# Substitutions in a minibinder against a Big-1 domain protein

The target is a Big-1 domain-containing protein from Enterobacteriaceae.

Target sequence: MQSIGYTPIQERANVGTQEINCIDFCVKEGDTPVGGLTLSFLCNGHARLSHTTQVTDKQGIARVYLASETKEDVSIKAFYYDRGELNFQYAIVNFI

Starting binder: SKKTNKEIYKEIYEEPLKRIEELKKDAEKYGDKEVLELVKELLKQAKEKFEFWLKNAEKYPPQ

Modelled complex:
């Protein structure tokens, strides 16, 4: 079973297109990183993601940047679909 | 010496579209209506985010 995790997110971010916030999504099968896997990303609100899809590296990490001009809580859904099963995780960023 | 907006478009937008089409085909293969709705939302957000990045990406970082 593969799982999606993420490294500690910035729970608070400053609004603006110049303020770059970063989330690392990590995919593992057990303790083994999964490289070369395409993740898809959706977010709510007015946030702008740098990537709609991103491929995990050899450490199983897909990095996505985001910015918002609106003070809001943003939920980012990272997911992949494998052999009929949807795997996903949410990350939450609070733009202040 | 900088890439044109068309070149940026191909590298940032077209590659994700190919991957989204692969997801769509997989979802159709398994008849997964929930994932097909995610595909529709991915395509919508990809267009919106591409327009944002095109306006703000005068610096083109390698990815």
């Amino acid at each position: 079973m593969q799982s999606i995790g993420y490294t500690p997110i910035q729970e608070r971010a400053n609004v603006g297109t110049q303020e770059i916030n970063c989330i690392d999504f990590c995919v593992k099968e057990g303790d083994t990183p999964v490289g070369g896997l395409t993740l898809s990303f959706l977010c709510n609100g007015h946030a702008r993601l740098s990537h709609t899809t991103q491929v995990t590296d050899k450490q199983g990490i897909a990095r996505v940047y985001l910015a918002s001009e609106t003070k809001e809580d943003v939920s980012i859904k990272a997911f992949y679909y494998d052999r009929g099963e949807l795997n996903f995780q949410y990350a939450i960023v609070n733009f202040i | 010496s900088k890439k044109t907006n068309k070149e940026i478009y191909k590298e940032i937008y077209e590659e994700p579209l190919k991957r989204i089409e692969e997801l769509k085909k997989d979802a159709e293969k398994y008849g997964d209506k929930e994932v097909l709705e995610l595909v529709k939302e991915l395509l919508k957000q990809a267009k919106e985010k591409f327009e944002f990045w095109l306006k703000n990406a005068e610096k083109y970082p390698p990815q």

All structures and binding effects described here are predicted by computation rather than measured.

## p.Leu23Arg + p.Asp26Glu

Problem: How do these substitutions in the binder's first helix compare with the start?

Solution: They are predicted to weaken binding greatly. Binder Leu23 and Asp26 both rest against target Tyr81, whereas the variant cannot be placed reliably. Replacing a nonpolar contact with a charged one may hurt, but neither substitution is tested alone.

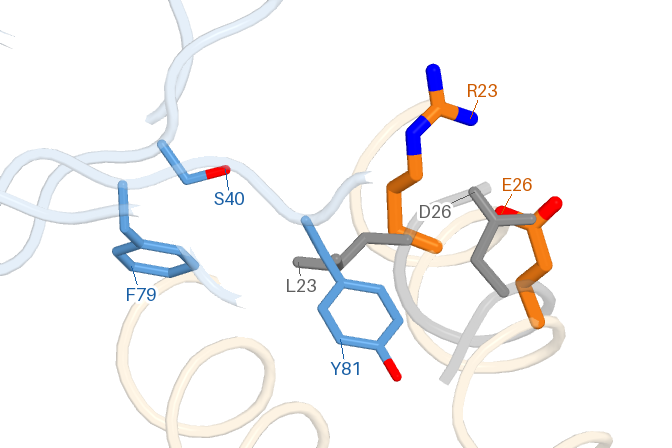
Overlay of p.Leu23Arg + p.Asp26Glu on the earlier pose near target Phe79 and Tyr81, with old side chains gray, new ones orange and target residues blue. Here and below, any dashes link polar atoms that lie close in one sampled model; some don't hold up in repeat predictions, and the text doesn't count them.

## p.Pro16Ser + p.Val35Gln

Problem: What happens when each helix gains a polar residue?

Solution: The variant comes out ahead in the prediction, and both substitutions are kept. Binder Pro16 lies against target Thr52 and Thr53; Ser16 instead hydrogen-bonds to the backbone and side chain of Thr53. A small hydroxyl plausibly suits this polar strand. Binder Gln35 retains valine's contact with target Tyr81 and may also contribute.

Elsewhere, target Tyr81 loses binder Asp26, Tyr30 and Asp32 as steady partners but gains Leu38, while binder Ile12 reaches target His51.

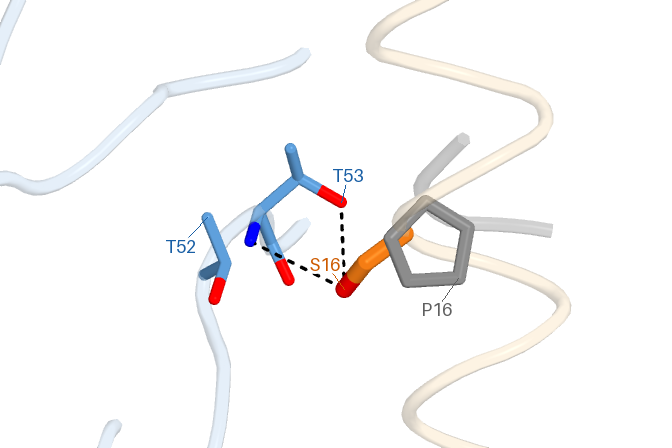
Binder p.Pro16Ser beside target Thr52 and Thr53.

## p.Leu38Ile + p.Leu42Asp

Problem: What follows from replacing these leucines in the second helix?

Solution: The calculation strongly disfavors the pair. In the best design so far, binder Leu38 touches target Phe79 and Tyr81, and binder Leu42 nestles among target Ser40, Leu42, Thr52 and Phe79. The variant has no dependable placement, possibly because burying aspartate's charge there is costly.

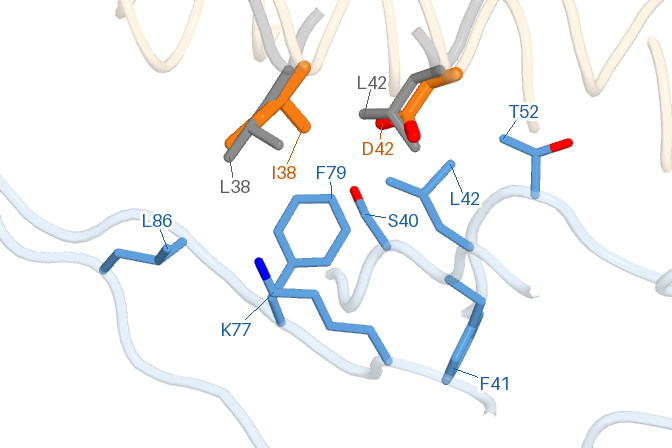
Binder p.Leu38Ile + p.Leu42Asp near target Leu42, Thr52 and Phe79.

## p.Gln35His + p.Leu38Phe

Problem: How do aromatic rings fare at these second-helix positions?

Solution: They come out far behind in the prediction. Both keep the earlier contacts, with binder His35 adding target Gly84 and binder Phe38 adding target Leu42 and Leu86. These contacts do not explain the loss: touching more of the target need not help.

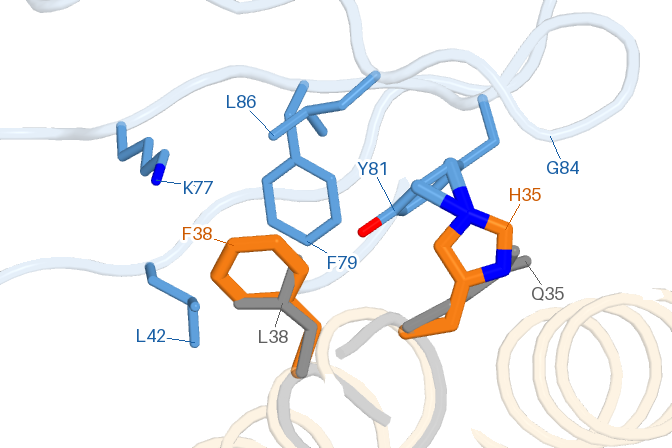
Binder p.Gln35His + p.Leu38Phe near target Phe79, Tyr81, Gly84 and Leu86.

## p.Leu42Ile + p.Tyr60Arg

Problem: What does a leucine isomer do alongside an arginine in the binder's tail?

Solution: The combination is predicted to be highly deleterious. Binder Tyr60 lies against target Gly16, Thr17 and Ala67 and hydrogen-bonds to target Glu69; after the substitutions, the binding arrangement is uncertain. Isoleucine branches nearer the backbone and may fit poorly beside target Phe79, though its effect is not isolated.

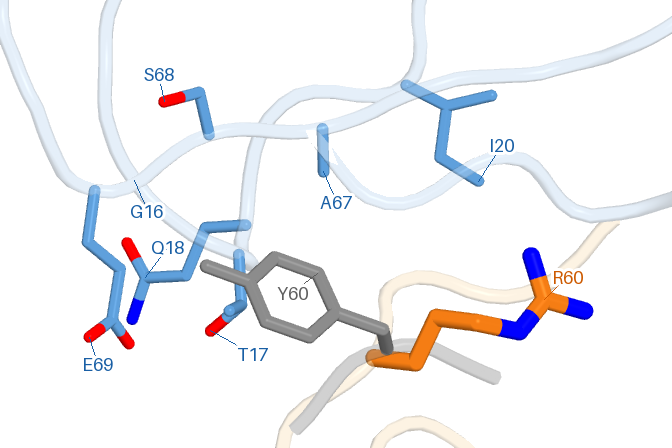
Binder p.Tyr60Arg near target Thr17, Ala67 and Glu69.

## p.Glu34Gln + p.Gln35Lys + p.Phe52Tyr + p.Tyr60His

Problem: What if the tail and both ends of the second helix change?

Solution: Predicted binding weakens sharply. Beforehand, binder Glu34 grazes target Tyr81, binder Gln35 rests on it, and binder Phe52 meets target Arg48. No convincing complex emerges afterward, so the charge shift, the added hydroxyl and the smaller tail ring all remain possible causes.

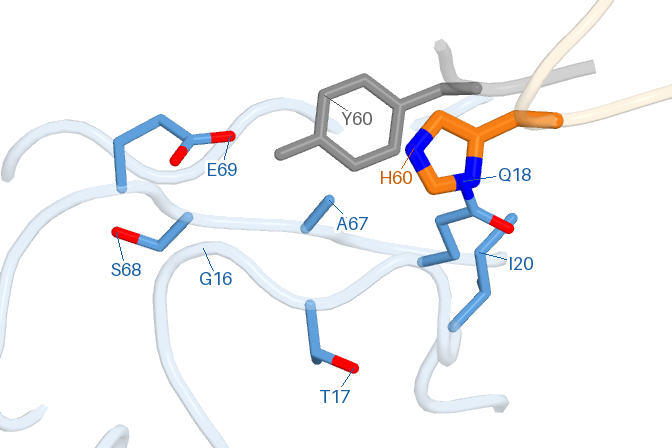
Binder p.Tyr60His near target Thr17, Ala67 and Glu69.

## p.Leu38Phe + p.Tyr60His

Problem: How do these two substitutions behave together?

Solution: They are heavily disfavored by the calculation. Binder Leu38's packing and Tyr60's hydrogen bond have no reliably modelled replacements. Both variants containing Phe38 fall far behind, suggesting that the ring is awkward beside target Phe79 and Tyr81, although each carries another substitution.

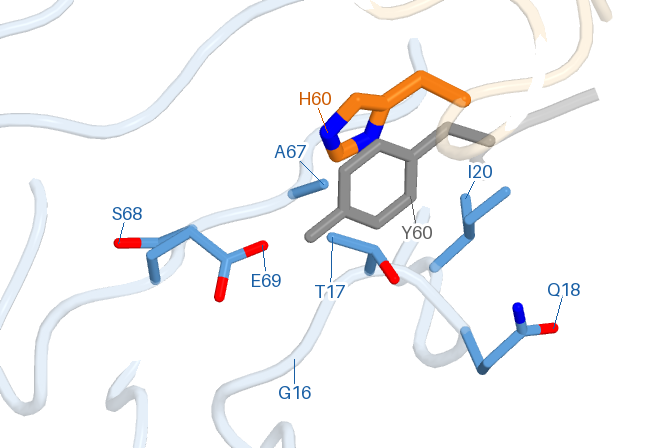
Binder p.Tyr60His beside target Gly16, Thr17 and Glu69.

## p.Ile12Val + p.Glu41Ser

Problem: What is the effect of shortening a side chain in each helix?

Solution: This is predicted to weaken binding. Binder Val12 still touches target His51, and binder Ser41 still touches target Leu42. Binder Trp53 and Gln63 even gain contact with target Gln18. Smaller side chains may cover their partners less fully, but the contacts offer no clear explanation.

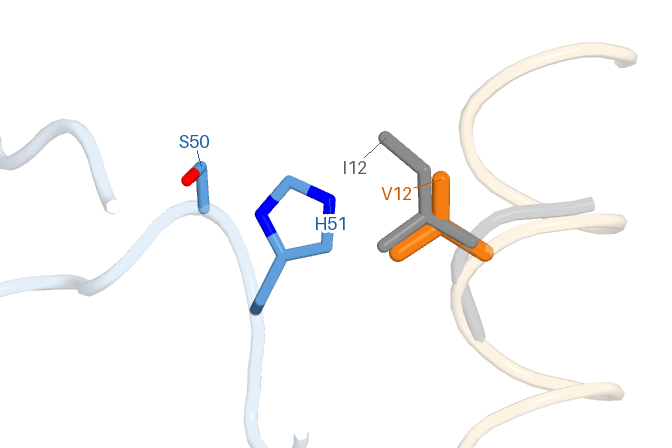
Binder p.Ile12Val beside target Ser50 and His51.

## p.Glu34Arg + p.Leu38Met + p.Gln45Asn + p.Lys59Tyr

Problem: How does this reworking of the second helix and tail fare?

Solution: It falls far behind in the prediction. The shorter binder Asn45 loses glutamine's hydrogen bond to the backbone of target Cys43, and uncharged binder Tyr59 loses lysine's salt bridge to target Glu69. Binder Met38 trades target Tyr81 for target Leu42, while binder position 34 remains peripheral. The lost polar interactions may account for part of the decline.

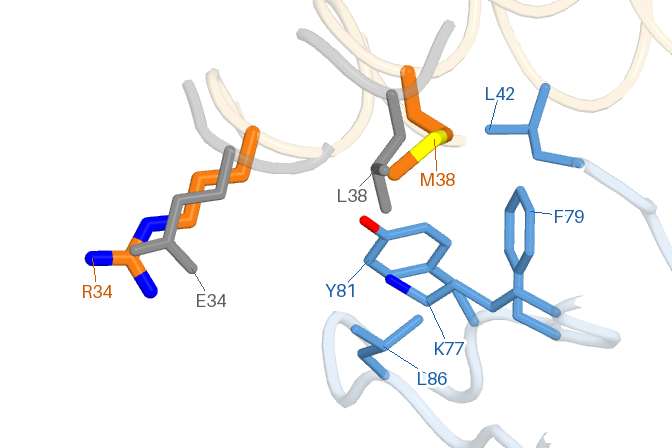
Binder p.Glu34Arg + p.Leu38Met near target Leu42, Phe79 and Tyr81.

## p.Ile12Tyr + p.Ala46Asn + p.Tyr60Lys + p.Pro62Leu

Problem: What comes of enlarging a residue in each helix while altering the tail?

Solution: The set is predicted to be beneficial, giving a new best design so far. Binder Tyr12 covers target Ser50 as well as His51, and binder Asn46 adds a hydrogen bond to target Thr52, which alanine only touches. Both plausibly suit this polar stretch, though neither can be credited alone.

Binder Lys60 gives up tyrosine's contacts and just brushes target Ile20; binder position 62 still has no lasting partner. Target Glu69 loses its salt bridge to binder Lys59, but binder Phe52 now reaches both it and target Thr17.

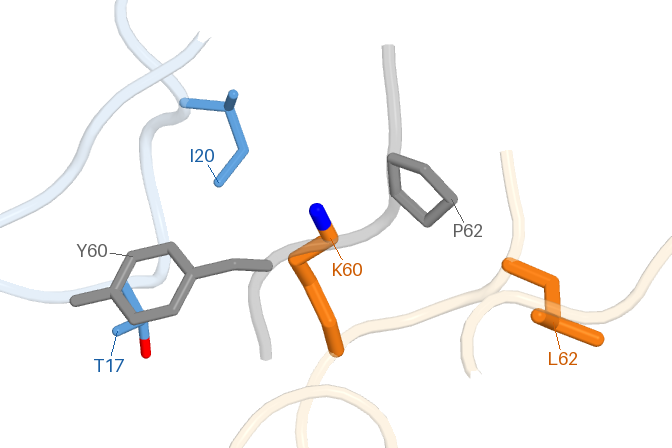
Binder p.Tyr60Lys + p.Pro62Leu near target Thr17 and Ile20, with the old binder overlaid on the new pose.

## p.Trp53Tyr + p.Asn56Lys

Problem: What do a smaller aromatic and a lysine do late in the second helix?

Solution: Binding is predicted to become much weaker. Binder Trp53 fits among target Ile20, Arg48, Leu49, Ser50, Leu66 and Ala67, hydrogen-bonding to the Leu49 backbone. Tyrosine only skims this site, probably lacking the indole's breadth and donor geometry. Binder Lys56 also loses asparagine's hydrogen bond to target Thr17, and binder Phe52 loses its recently gained contacts.

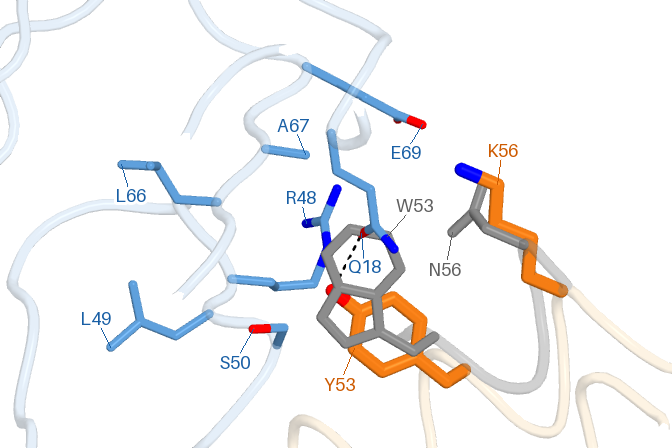
Binder p.Trp53Tyr + p.Asn56Lys near target Arg48, Leu49, Ser50 and Glu69.

## p.Asp32Ser + p.Leu42Asn + p.Phe52Leu + p.Lys60Arg

Problem: How do two loop substitutions combine with two in the second helix?

Solution: The calculation strongly disfavors them. Binder Asp32 and Lys60 hardly meet the target beforehand, whereas binder Leu42 and Phe52 pack broadly, the latter against target Thr17, Arg48, Ala67 and Glu69. The variant's placement is unresolved, and reduced nonpolar packing is a plausible cause.

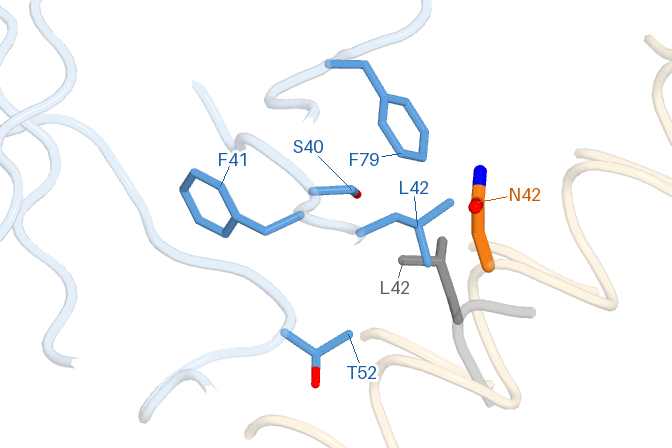
Binder p.Leu42Asn overlaid on the earlier pose near target Ser40, Leu42 and Phe79.

## p.Glu34Ile + p.Gln35Asn + p.Glu41Asp + p.Gln45Tyr

Problem: What happens when these second-helix glutamates and glutamines are replaced?

Solution: The predicted effect is severely deleterious. In the best design so far, binder Gln35 reaches target Tyr81, binder Glu41 and Gln45 lean on target Leu42, and binder Gln45 hydrogen-bonds to target Cys43. The variant lacks a trustworthy arrangement; shorter reach at positions 35 and 41, or losing the amide at 45, could contribute.

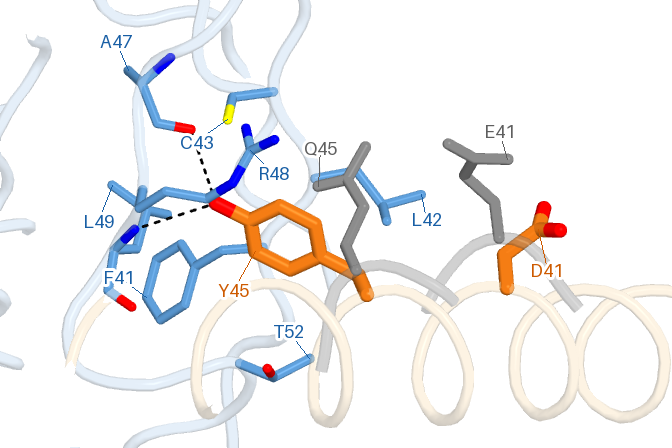
Binder p.Glu41Asp + p.Gln45Tyr near target Leu42 and Cys43.

## p.Arg19Asn + p.Asp32Trp + p.Asn46Ser + p.Lys60Ser

Problem: How do three shorter polar residues and a loop tryptophan fare?

Solution: They trail by a wide margin in the prediction. Binder Arg19, in the first helix, lies along target Thr38 and Thr53 and hydrogen-bonds to the latter, while binder Asn46 bonds to target Thr52. Shorter replacements may not span these gaps, but the new complex is too uncertain to tell.

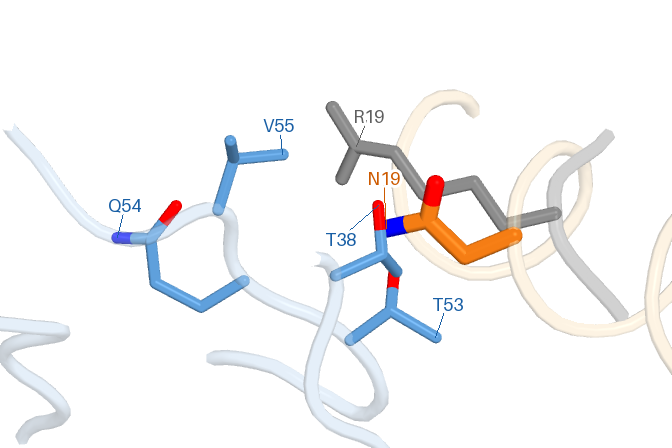
Binder p.Arg19Asn overlaid on the earlier pose near target Thr38 and Thr53.

## p.Arg19Lys + p.Asn46Gln

Problem: What if these positions keep their charge and amide but change shape?

Solution: This is predicted to weaken binding greatly. The hydrogen bonds to target Thr53 and Thr52 give way to an ill-defined interface. Length and hydrogen-bond geometry therefore seem to matter at one or both positions.

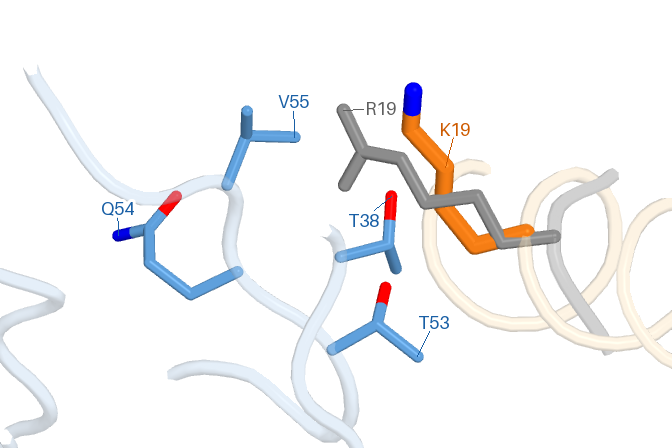
Binder p.Arg19Lys near target Thr38, Thr53 and Val55.

## p.Tyr9Ala + p.Tyr30Arg

Problem: What results from replacing two tyrosines in the first helix?

Solution: The pair is predicted to strengthen binding greatly, and both substitutions are kept. Neither tyrosine holds a steady target contact beforehand, nor does binder Ala9 afterward. Binder Arg30 reaches target Gly84 in a loop, perhaps helped by its long, flexible side chain. That contact hardly explains so large a gain, and the two effects cannot be separated.

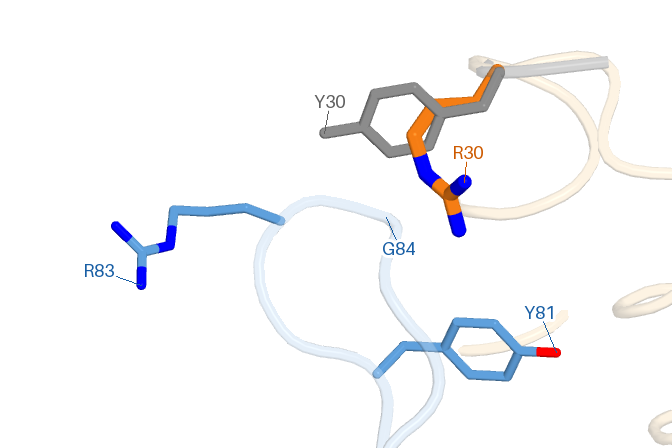
Binder p.Tyr30Arg near target Tyr81, Arg83 and Gly84.

## The resulting design

The best design overall carries p.Tyr9Ala + p.Ile12Tyr + p.Pro16Ser + p.Tyr30Arg + p.Val35Gln + p.Ala46Asn + p.Tyr60Lys + p.Pro62Leu and comes out far ahead of the start, with a confidently predicted interface.

Final binder: SKKTNKEIAKEYYEESLKRIEELKKDAEKRGDKEQLELVKELLKQNKEKFEFWLKNAEKKPLQ

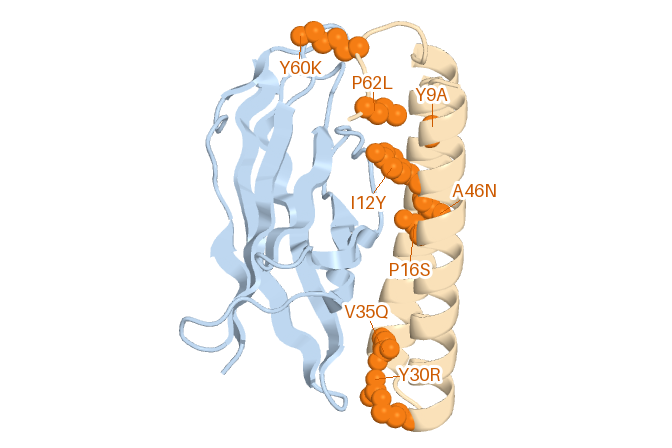
The whole final complex, with the target pale blue, the binder pale orange and side chains differing from the start as orange spheres.

## What this target wants

The predictions favor binder leucines at 38 and 42 against target Phe79, and large aromatics, binder Phe52 and Trp53, around target Arg48 and Ala67. Along target Ser50 to Thr53, they favor binder Tyr12 and Arg19 for packing, with Ser16 and Asn46 for hydrogen bonds. Binder Gln45 reaches the backbone of target Cys43, while binder Gln35 and Arg30 meet target Tyr81 and Gly84.

The calculation disfavors variants that replace either leucine, shrink Trp53, or alter Arg19, Gln35, Gln45 or Asn46, even conservatively. Binder Tyr60, despite its contacts, proves replaceable. Because every variant combines substitutions, these preferences for individual positions remain inferences.